# Reading an antibody interface on the ATP-dependent carboligase from *Sinorhizobium*

Target, the carboligase (possibly one domain of it): MNKCKRRASFVILGFEPSIVPGTIGRLLLAARKGEGLGYVGGCGTGWTEDLSRELRQLLEGIATKTPAVDLKGRGPVFTEPLLVAEIAYSAWTEDGKLRHPSLKGIRERADDATIYELNSSAHIQRGHSVHVSRQRGRPTEEASGVTA

Starting binder, an antibody Fv with heavy and light variable domains: VH: QVQLQQSDAELVKPGASVKISCKASGYTFINYEIHWVKQKPEQGLEWIGYIEMKYGNTKYNEKFKGKATLTADKSSSTAYMQLNSLTSEDSAVYFCKMGILNYWGQGTTLTVSS VL: DIVMTQSQKFMSTSLGNRVSVTCKASQNINDKLAWFQQKPGQSPKTLIYSASSRLSGVPDRFTGSGSGTDFTLTINNVQSEDLAEYFCQQRNSLPYTFGGGTKLEIK

Predicted complex (target, then binder):
């Protein structure tokens, strides 16, 4: 495949520790869904061990017992939804999770308009659904590769 | 463990300029914003603007355009605010802070006195 | 610019009481309101974001409520360390604007 990977922004919900002490195994991610957030899977790559240790310290400093989405599991450390991950990924799975995500950057959550919105995704296969409005709509993409 | 360290207090004469610094330690991998806030004695807080550390993008409160200039040196993780054409109305404590995360500098007191 | 009004400049209370600090926006700001605490001689710190979400490390006796234009910070069981000035800030539209502040005094 000679096409570029897709790139989008997602809220960090927390992390799962790695078996290597002091590091992160996966970042847990959410997109916008209506007035709230919806879980879109985890990202297990895109960092060095040193970055993983620093990121874990940051996230532990904003840990919370009240996750931003209703998500359960053994082992996650949930965090205040104050950080946004920039993610490169190849596609969406049929159950609405990111396929092959890789972390490309982290920023403060200053503006929700740039965070990926699930409802648009549910109606339209993101990629290049053509000049569908800019505003809206649109966005949409193409997906000639939907036949997995 | 993040610390925002601001430069020392300044005493200056009207008409001068001053440049206040805000150096971040820790978490340099995050693209964070440094916001600047003015506080005069017995008065509230005013938001001056911000600079985005990774790309240098800025936003200003219209009241401070022309008065304040925000810059950043990402290699040293330091943001700067220059205040020009100082008057007694510019005497205040100035804080830097991250945009969302709860990290504040200690404040820099500026006194403009003839 | 959106004007944020804290109608009480000073409030006085006793230890253990419940107090409410109010903040009114000149137009709808949805839930995009933060509350800050500033103790004498210190930098402000954020207590509440998005009207009701308490930051890690903030005691649960601090509660934020409201949406739209009317917002309240409630302090239950007031303690001596709550002596401070409290500010609201809207983060809905640039420029971000603060309320004028409410100084809480404990008698």
């Amino acid at each position: 495949m000679n096409k570029c990977k897709r790139r989008a922004s997602f809220v960090i919900l927390g992390f799962e520790p790695s078996i290597v002490p002091g590091t992160i195994g996966r970042l847990l991610l959410a997109a916008r869904k209506g007035e709230g957030l919806g879980y879109v899977g985890g990202c297990g790559t895109g960092w060095t061990e040193d970055l993983s240790r620093e990121l874990r310290q940051l996230l532990e400093g904003i840990a919370t017992k009240t996750p931003a989405v209703d998500l359960k599991g053994r082992g996650p450390v949930f965090t205040e939804p104050l950080l946004v991950a920039e993610i490169a990924y190849s596609a969406w799975t049929e159950d609405g999770k990111l396929r092959h995500p890789s972390l490309k950057g982290i920023r403060e959550r200053a503006d929700d308009a740039t965070i990926y919105e699930l409802n648009s995704s549910a109606h339209i296969q993101r990629g290049h659904s053509v000049h569908v409005s800019r505003q809206r709509g649109r966005p949409t993409e193409e997906a000639s590769g939907v036949t997995a | 463990q993040v610390q925002l360290q601001q430069s020392d207090a300044e005493l200056v004469k009207p008409g001068a300029s001053v440049k206040i610094s805000c150096k971040a330690s820790g978490y340099t991998f995050i693209n964070y914003e440094i916001h600047w806030v003015k506080q005069k004695p017995e008065q509230g807080l005013e938001w001056i603007g911000y600079i985005e550390m990774k790309y240098g993008n800025t936003k200003y409160n219209e009241k401070f355009k022309g008065k304040a200039t925000l810059t950043a040196d990402k290699s040293s993780s330091t943001a700067y605010m220059q205040l020009n054409s100082l008057t007694s109305e510019d005497s205040a404590v100035y804080f830097c802070k991250m945009g969302i995360l709860n990290y504040w500098g200690q404040g820099t007191t500026l006194t403009v006195s003839s | 610019d959106i004007v944020m009004t804290q109608s009480q400049k000073f409030m006085s209370t006793s230890l253990g009481n419940r107090v409410s600090v109010t903040c009114k926006a000149s137009q709808n700001i949805n839930d995009k309101l933060a509350w800050f605490q500033q103790k004498p001689g210190q930098s402000p710190k954020t207590l509440i974001y998005s009207a009701s979400s308490r930051l890690s490390g903030v005691p649960d006796r601090f509660t934020g409520s409201g949406s739209g234009t009317d917002f309240t910070l409630t302090i239950n069981n007031v303690q001596s360390e709550d002596l401070a000035e409290y500010f609201c800030q809207q983060r809905n539209s640039l420029p971000y604007t603060f309320g004028g502040g409410t100084k809480l005094e404990i008698k």

## The site

H: marks the binder's heavy chain and L: its light chain; residues without a prefix belong to the target. Numbers run sequentially along each chain, not by an antibody scheme. All structures and binding outcomes here are computed, and none has been measured.

The modelled site combines a helix (Leu51, Glu54, Leu58), a strand (Ile106, Arg107, Glu108) and nearby loops (Ala63, Glu80, Leu82, Arg109, Ala110). In the starting design, the first heavy loop covers the helix and strand, the third heavy loop sits between Leu82 and Glu108, and the light chain reaches Glu80 and Ala63. This design is the first reference; a variant replaces it only if predicted to bind better.

## Heavy loops along the Glu108 strand

A variant carries H:E33I and H:L101G. In the reference, H:Glu33 makes a backbone hydrogen bond to Glu108 while its acidic side chain lies near that like charge. H:Leu101 packs on Leu82, Leu83 and Glu108 and adds another backbone bond to Glu108. Compared with the reference, does this variant have improved binding to the target?

Prediction: No, binding is on a par, and the reference stays. H:Ile33 keeps the backbone bond and packs on Glu108, while H:Gly101 has no steady contact. Relief of the like-charge clash may offset the lost leucine, but the pose also changes, so this is uncertain.

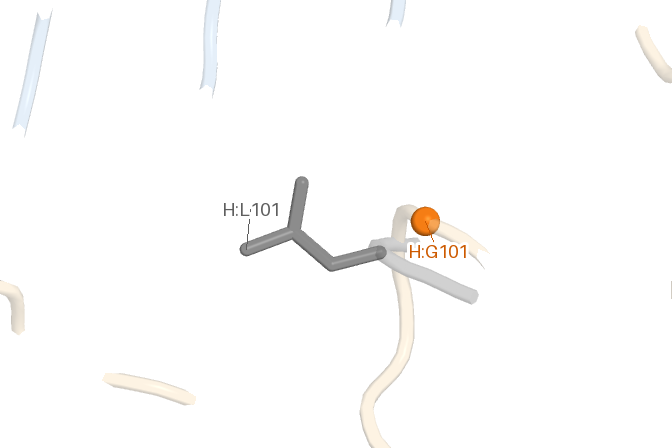
Close-up of H:L101G, with the old side chain gray, the new one orange and target residues blue; no target residue is close enough to be drawn. In every panel, a dashed line is a polar contact in that particular model; the text counts only contacts that most of the models share.

The next variant joins H:Y27K to L:R54Q. H:Tyr27 packs on Leu58; L:Arg54 only grazes Glu80. Can this pair be regarded as beneficial for engagement of the target?

Prediction: No, it is detrimental, and the reference is kept. In a different pose, H:Lys27 makes only marginal contact with Glu54, and L:Gln54 has no steady contact. Losing the aromatic surface over Leu58 is a plausible cost, though the two mutations cannot be separated.

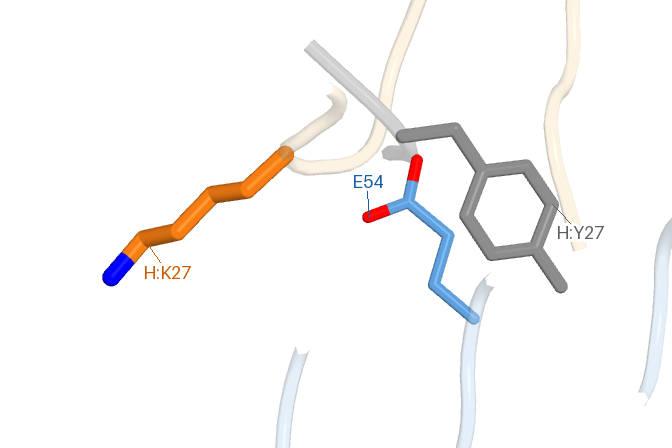
Close-up of H:Y27K, with Glu54 of the target drawn.

Now take H:N31D with L:R54S. H:Asn31 shares backbone-to-backbone hydrogen bonds with Ile106 and Glu108 and packs on Arg107; L:Arg54 again merely grazes Glu80. Is the variant predicted to strengthen or weaken binding to the target?

Prediction: It is predicted to weaken it, so the reference is unchanged. The pose differs: H:Asp31 now packs on Lys104, and L:Ser54 finds no steady partner. A new negative charge probably sits poorly near Glu108, which could help explain the loss of the strand bonds.

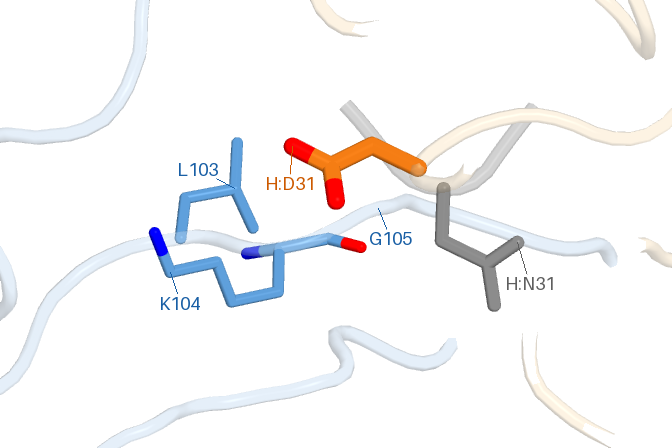
Close-up of H:N31D, with Leu103, Lys104 and Gly105 of the target drawn.

Another variant combines H:I30F and H:G99L. H:Ile30 packs on Leu58, Ile106 and Arg107, while H:Gly99 offers a backbone hydrogen bond to Glu108. How does this pair affect how well the binder recognises the target?

Prediction: Recognition improves, and this variant becomes the reference. H:Phe30 packs on Leu58 and Ile106; H:Leu99 keeps the backbone bond and adds packing on Ala110. L:Lys32 also gains contact with Asp111. Several contacts to Glu108 disappear, from H:Asn31, H:Tyr32 and H:Glu33, so the extra nonpolar surface may be what pays. Which mutation matters more is unresolved.

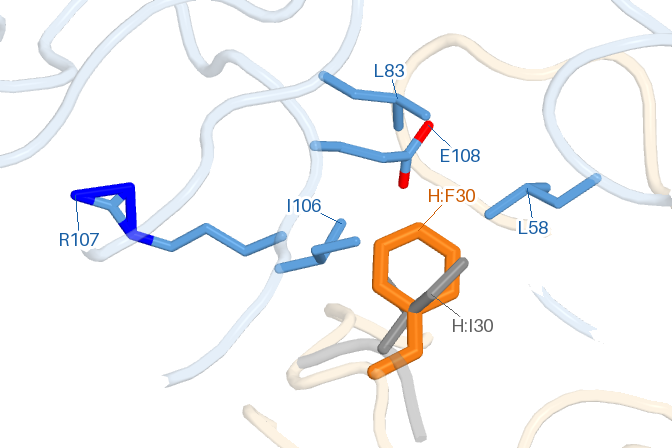
Close-up of H:I30F, with Leu58, Leu83, Ile106, Arg107 and Glu108 of the target drawn.

## The first heavy loop over the helix

On the new reference, a variant brings H:T28G and H:F29V. H:Thr28 hydrogen-bonds to Glu54 through both backbone and side chain and packs against it; H:Phe29 packs on Leu51, Glu54, Leu55 and Ile106. When compared with the reference, has binding improved?

Prediction: No, binding is on a par, and the reference remains. H:Gly28 and H:Val29 keep only marginal contacts, while H:Gln1 gains a backbone bond to Gln57. That new bond may compensate in part, but the contacts do not fully explain so small a change.

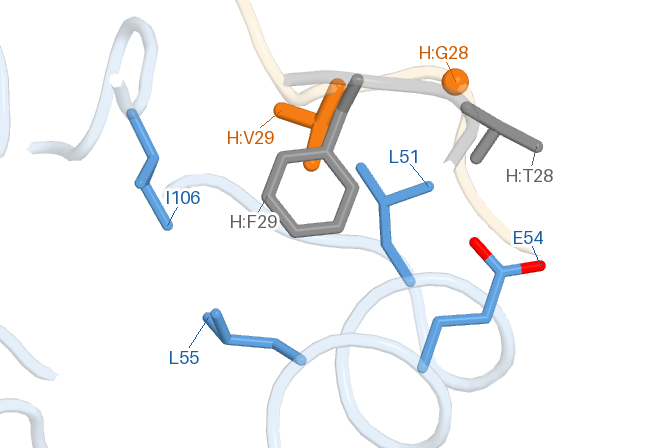
Close-up of H:F29V and H:T28G, with Leu51, Glu54, Leu55 and Ile106 of the target drawn.

Next come H:F30V and L:R91N. H:Phe30 packs on Leu58 and Ile106, and L:Arg91 lightly touches Asp111. Can these mutations be regarded as beneficial for engagement?

Prediction: No, they are detrimental, and the reference holds. H:Val30 reaches Ile106 but not Leu58, and L:Asn91 has no steady contact. L:Lys32 leaves Asp111, although L:Tyr49 now packs on Glu80. Valine is probably too small to span both nonpolar residues, but L:R91N may contribute.

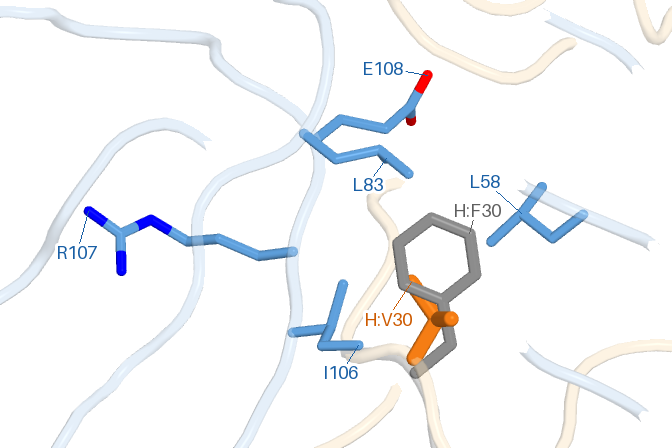
Close-up of H:F30V, with Leu58, Leu83, Ile106, Arg107 and Glu108 of the target drawn.

H:Y27K returns, this time beside H:F29V. H:Tyr27 packs on Leu58, and H:Phe29 spans Leu51, Glu54, Leu55 and Ile106. Is this variant predicted to strengthen or weaken binding?

Prediction: Neither; predicted binding stays about the same, as does the reference. H:Lys27 lies at the edge of Glu54 and H:Val29 retains Leu51. Elsewhere, the side chain of H:Lys54 gains a hydrogen bond to the backbone of Lys104, which may offset some lost packing.

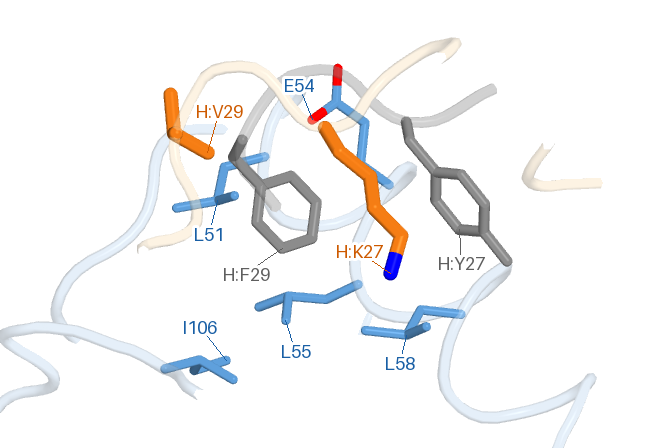
Close-up of H:F29V and H:Y27K, with Leu51, Glu54, Leu55, Leu58 and Ile106 of the target drawn.

## Where the first and third heavy loops meet the target

Consider H:T28I with H:L99D. H:Thr28 hydrogen-bonds to Glu54 and packs on it. H:Leu99 makes a backbone bond to Glu108 and packs on Ala110. What do the two mutations do to recognition of the target?

Prediction: Recognition suffers badly, and the reference stands. The model settles on no reliable placement, so new contacts cannot be read. Aspartate beside Glu108 would put like charges together, a likely problem, but H:T28I may share the blame.

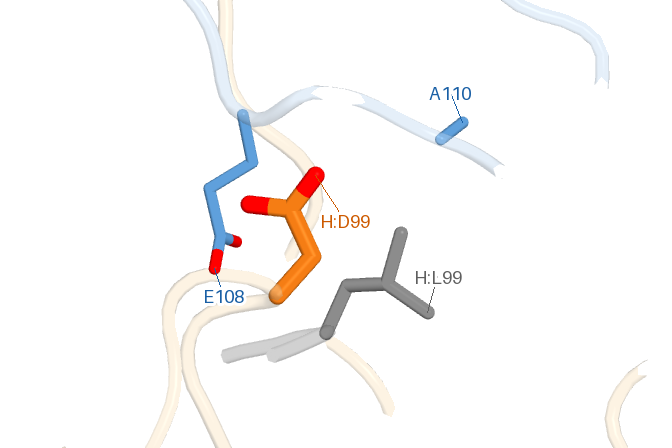
Close-up of H:L99D, with Glu108 and Ala110 of the target drawn.

A further variant pairs H:F29L with H:L101Y. H:Phe29 packs on Leu51, Glu54, Leu55 and Ile106; H:Leu101 packs on Leu82 and Glu108 and makes a backbone bond to Glu108. Does the variant bind better than the reference?

Prediction: No, binding declines, and the reference is retained. H:Leu29 keeps only Leu51 and H:Tyr101 only Leu82. The strand also loses a backbone bond from H:Asn31 and packing from H:Met98. L:Lys32 swaps contact with Asp111 for a salt bridge to Asp112, and L:Tyr49 packs on Glu80. These light-chain gains apparently do not repay the losses.

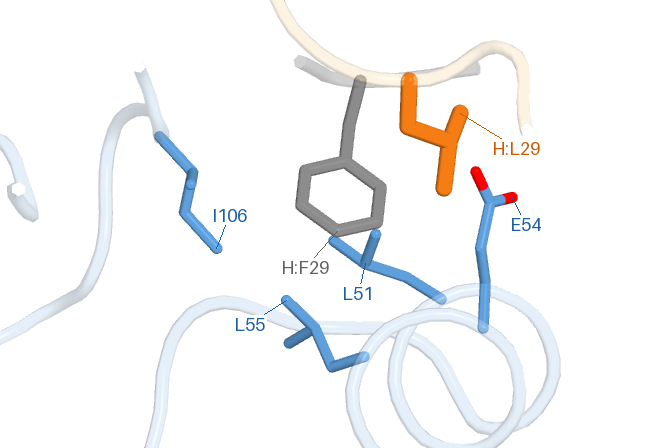
Close-up of H:F29L, with Leu51, Glu54, Leu55 and Ile106 of the target drawn.

## The second loops of both chains

Here H:K54Y accompanies L:S56L. H:Lys54 barely reaches Lys104, whereas L:Ser56 packs on Ile62 and its side chain hydrogen-bonds to the backbone of Ala63. Can the pair be regarded as beneficial for engagement?

Prediction: No, it is strongly detrimental, leaving the reference in place. H:Tyr54 has no steady contact, L:Leu56 just grazes Gly61, and L:Tyr49 loses its hydrogen bond to Glu80. Leucine's side chain cannot replace serine's hydrogen bond, which may be a large part of the cost.

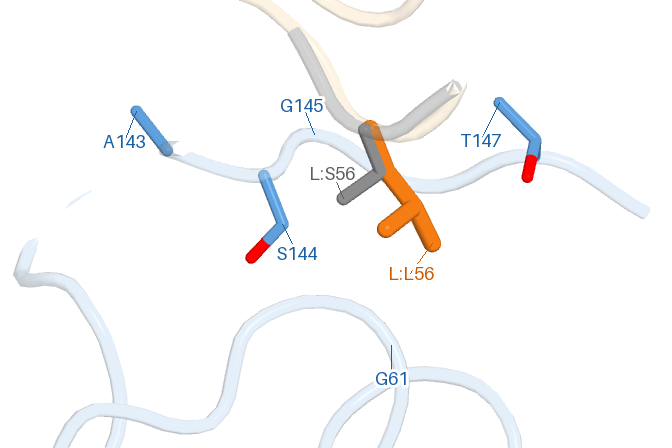
Close-up of L:S56L, with Gly61, Ala143, Ser144, Gly145 and Thr147 of the target drawn.

## Nonpolar and aromatic contacts across the site

H:F30I now meets H:L101A. H:Phe30 covers Leu58 and Ile106; H:Leu101 packs on Leu82 and Glu108 and holds a backbone bond to the latter. Is the variant predicted to strengthen or weaken binding?

Prediction: It is predicted to weaken it greatly, so the reference persists. H:Ile30 retains Ile106 but loses Leu58, H:Ala101 has no steady contact, and L:Lys32 leaves Asp111. Both replacements are smaller, and the lost nonpolar surface is a reasonable explanation for their combined effect.

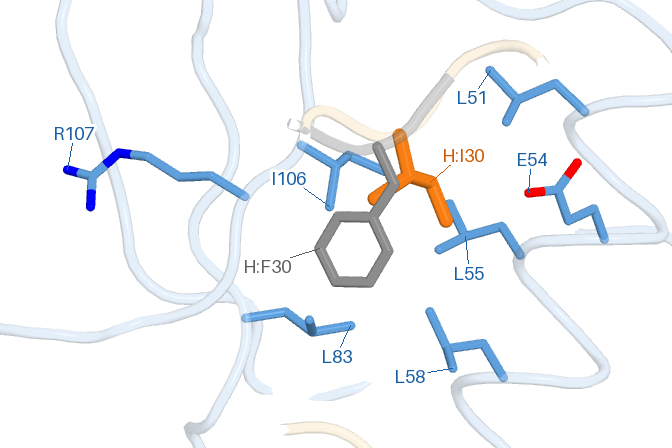
Close-up of H:F30I, with Leu51, Glu54, Leu55, Leu58, Leu83, Ile106 and Arg107 of the target drawn.

A variant with H:Y27F and L:Y49F removes two hydroxyl groups. H:Tyr27 packs on Leu58; L:Tyr49 packs on Leu82 and hydrogen-bonds to Glu80. How is recognition of the target affected?

Prediction: Recognition looks essentially the same, and the reference carries on. H:Phe27 still packs on Leu58 and L:Phe49 on Leu82, but the bond to Glu80 is gone. The aromatic rings probably matter more here than their hydroxyls.

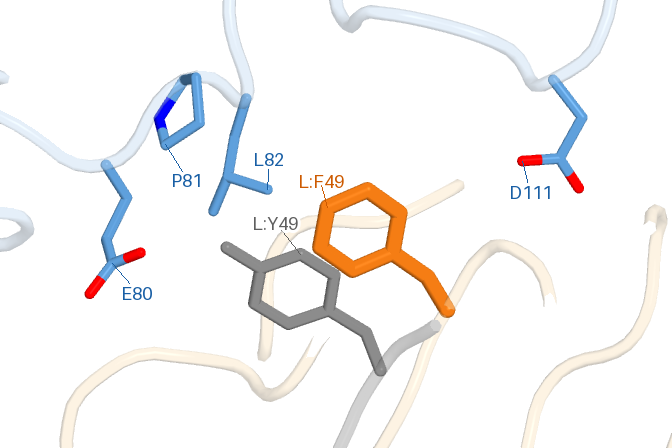
Close-up of L:Y49F, with Glu80, Pro81, Leu82 and Asp111 of the target drawn.

## The third heavy loop and its light-chain neighbour

H:L99G restores the original glycine, alongside H:I100R. H:Leu99 packs on Ala110 and makes a backbone bond to Glu108. H:Ile100 makes another such bond and packs on Leu82 and Arg109. Is binding improved over the reference?

Prediction: No, binding declines sharply, and the reference is not replaced. H:Gly99 keeps its backbone bond. H:Arg100 packs on Ala110 and forms a salt bridge with Asp111, but gives up Leu82 and its bond to Glu108. H:Tyr32 and H:Leu101 gain contacts, evidently not enough. Arginine's charge probably suits the place beside Leu82 and Arg109 poorly.

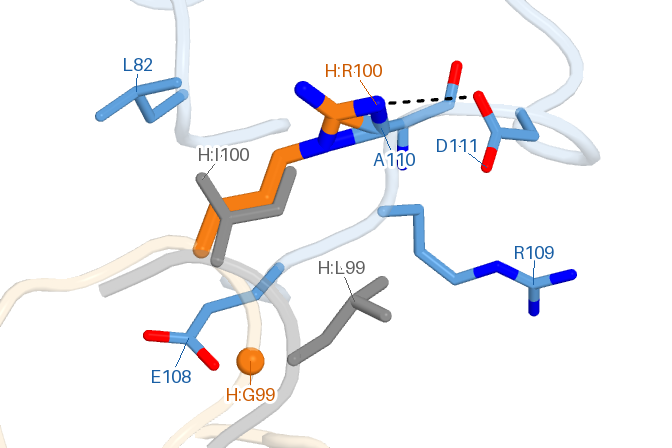
Close-up of H:I100R and H:L99G, with Leu82, Glu108, Arg109, Ala110 and Asp111 of the target drawn.

H:L99G appears again, now with L:L55H. H:Leu99 has the contacts just described, and L:Leu55 only brushes Glu80 and Leu82. Can this combination be regarded as beneficial for engagement of the target?

Prediction: Yes, it is beneficial, and the variant becomes the reference. H:Gly99 keeps the bond to Glu108, and L:His55 brushes the same two residues as before. H:Tyr32 and H:Glu33 regain contacts with Glu108, and H:Leu101 reaches Leu83, while H:Met98 and L:Lys32 lose theirs. Glycine's lack of a side chain may let the loops settle closer to the strand, but the share due to L:L55H is unknown.

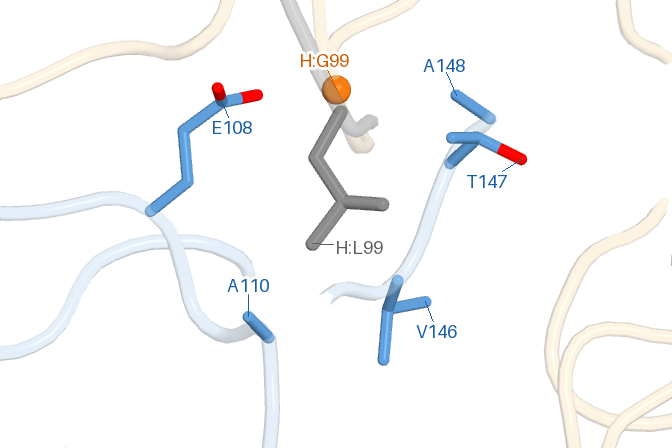
Close-up of H:L99G, with Glu108, Ala110, Val146, Thr147 and Ala148 of the target drawn.

From this reference, a variant takes H:I100F and L:H55P. H:Ile100 packs on Leu82 and Glu108 and has a backbone bond to Glu108; L:His55 lightly touches Glu80 and Leu82. Is binding predicted to strengthen or weaken?

Prediction: It is predicted to weaken severely, and the reference stays put. H:Phe100 keeps the backbone bond but packs on Ala110 instead of Leu82, while L:Pro55 only skims Glu80. Phenylalanine may be too bulky for isoleucine's place, though L:H55P could also contribute.

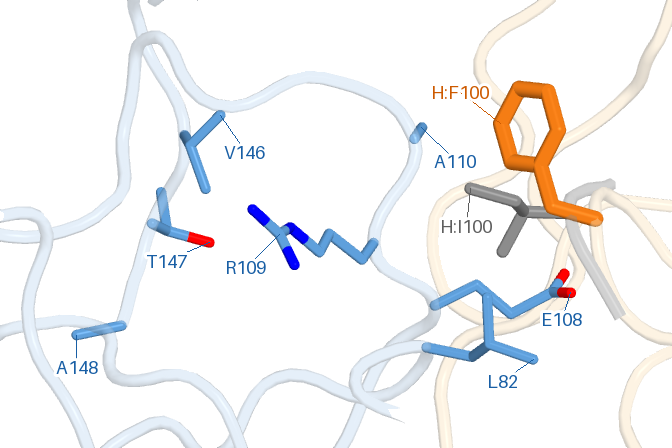
Close-up of H:I100F, with Leu82, Glu108, Arg109, Ala110, Val146, Thr147 and Ala148 of the target drawn.

## Position 30 and the light-chain third loop

This variant has H:F30Y and L:Y96W. H:Phe30 packs on Leu58, Ile106 and Arg107; L:Tyr96 has no steady target contact. What happens to recognition?

Prediction: Recognition suffers greatly, and the reference is unchanged. H:Tyr30 still packs on Leu58 and Ile106, and L:Trp96 remains without contact. H:Tyr32 and H:Glu33 lose contacts with Glu108. Tyrosine's added polar hydroxyl may be unwelcome in this nonpolar patch, but the contacts leave much of the drop unexplained.

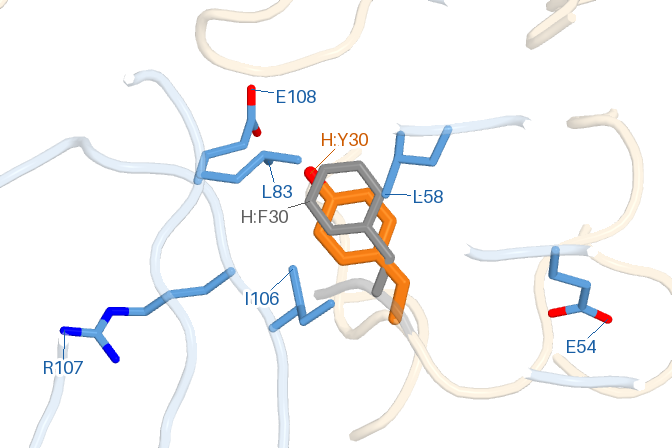
Close-up of H:F30Y, with Glu54, Leu58, Leu83, Ile106, Arg107 and Glu108 of the target drawn.

## The best design as a whole

The best design is the reference that carries H:Phe30, H:Gly99 and L:His55. It differs from the start by H:I30F and L:L55H, and is predicted to bind far better. Its modelled interface earns moderate confidence.

Best binder: VH: QVQLQQSDAELVKPGASVKISCKASGYTFFNYEIHWVKQKPEQGLEWIGYIEMKYGNTKYNEKFKGKATLTADKSSSTAYMQLNSLTSEDSAVYFCKMGILNYWGQGTTLTVSS VL: DIVMTQSQKFMSTSLGNRVSVTCKASQNINDKLAWFQQKPGQSPKTLIYSASSRHSGVPDRFTGSGSGTDFTLTINNVQSEDLAEYFCQQRNSLPYTFGGGTKLEIK

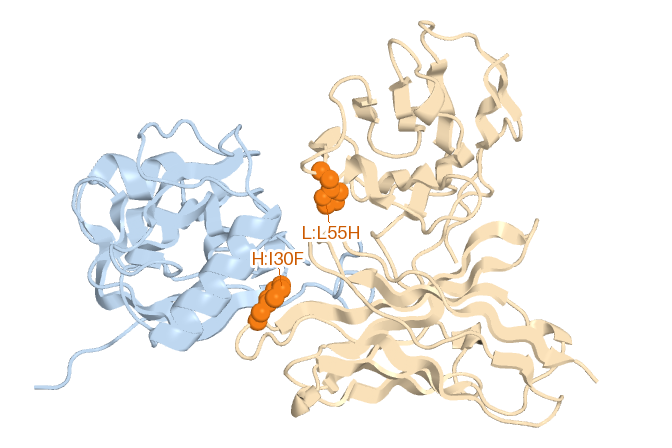
The whole final complex, with the target pale blue, the binder pale orange and the side chains that differ from the start shown as orange spheres.

## What this target wants from a binder

The predictions favor a nonpolar first heavy loop over the helix and strand. At H:30, phenylalanine over Leu58 and Ile106 does best; valine, isoleucine and tyrosine each accompany a loss, always with a second mutation present. An aromatic ring at H:27 looks sound with or without its hydroxyl, while lysine gives mixed results. H:29 tolerates valine in two combinations, so its phenylalanine seems less critical than its contacts suggest.

In the third heavy loop, the predictions favor glycine at H:99, where the backbone meets Glu108, and isoleucine at H:100, beside Leu82. Aspartate at H:99 and arginine or phenylalanine at H:100 are best avoided. Leucine suits H:101: alanine and tyrosine accompany losses, though glycine is tolerated once, in a changed pose with H:E33I.

On the light chain, an aromatic residue at L:49 suits Leu82, and a small hydrogen-bonding serine at L:56 suits Ala63. Histidine at L:55 is in the best design, but its own contribution is never isolated. Near Glu108, the general caution is against adding negative charge: both aspartate variants, at H:31 and H:99, are predicted to bind worse, each with a partner mutation that may share the cause.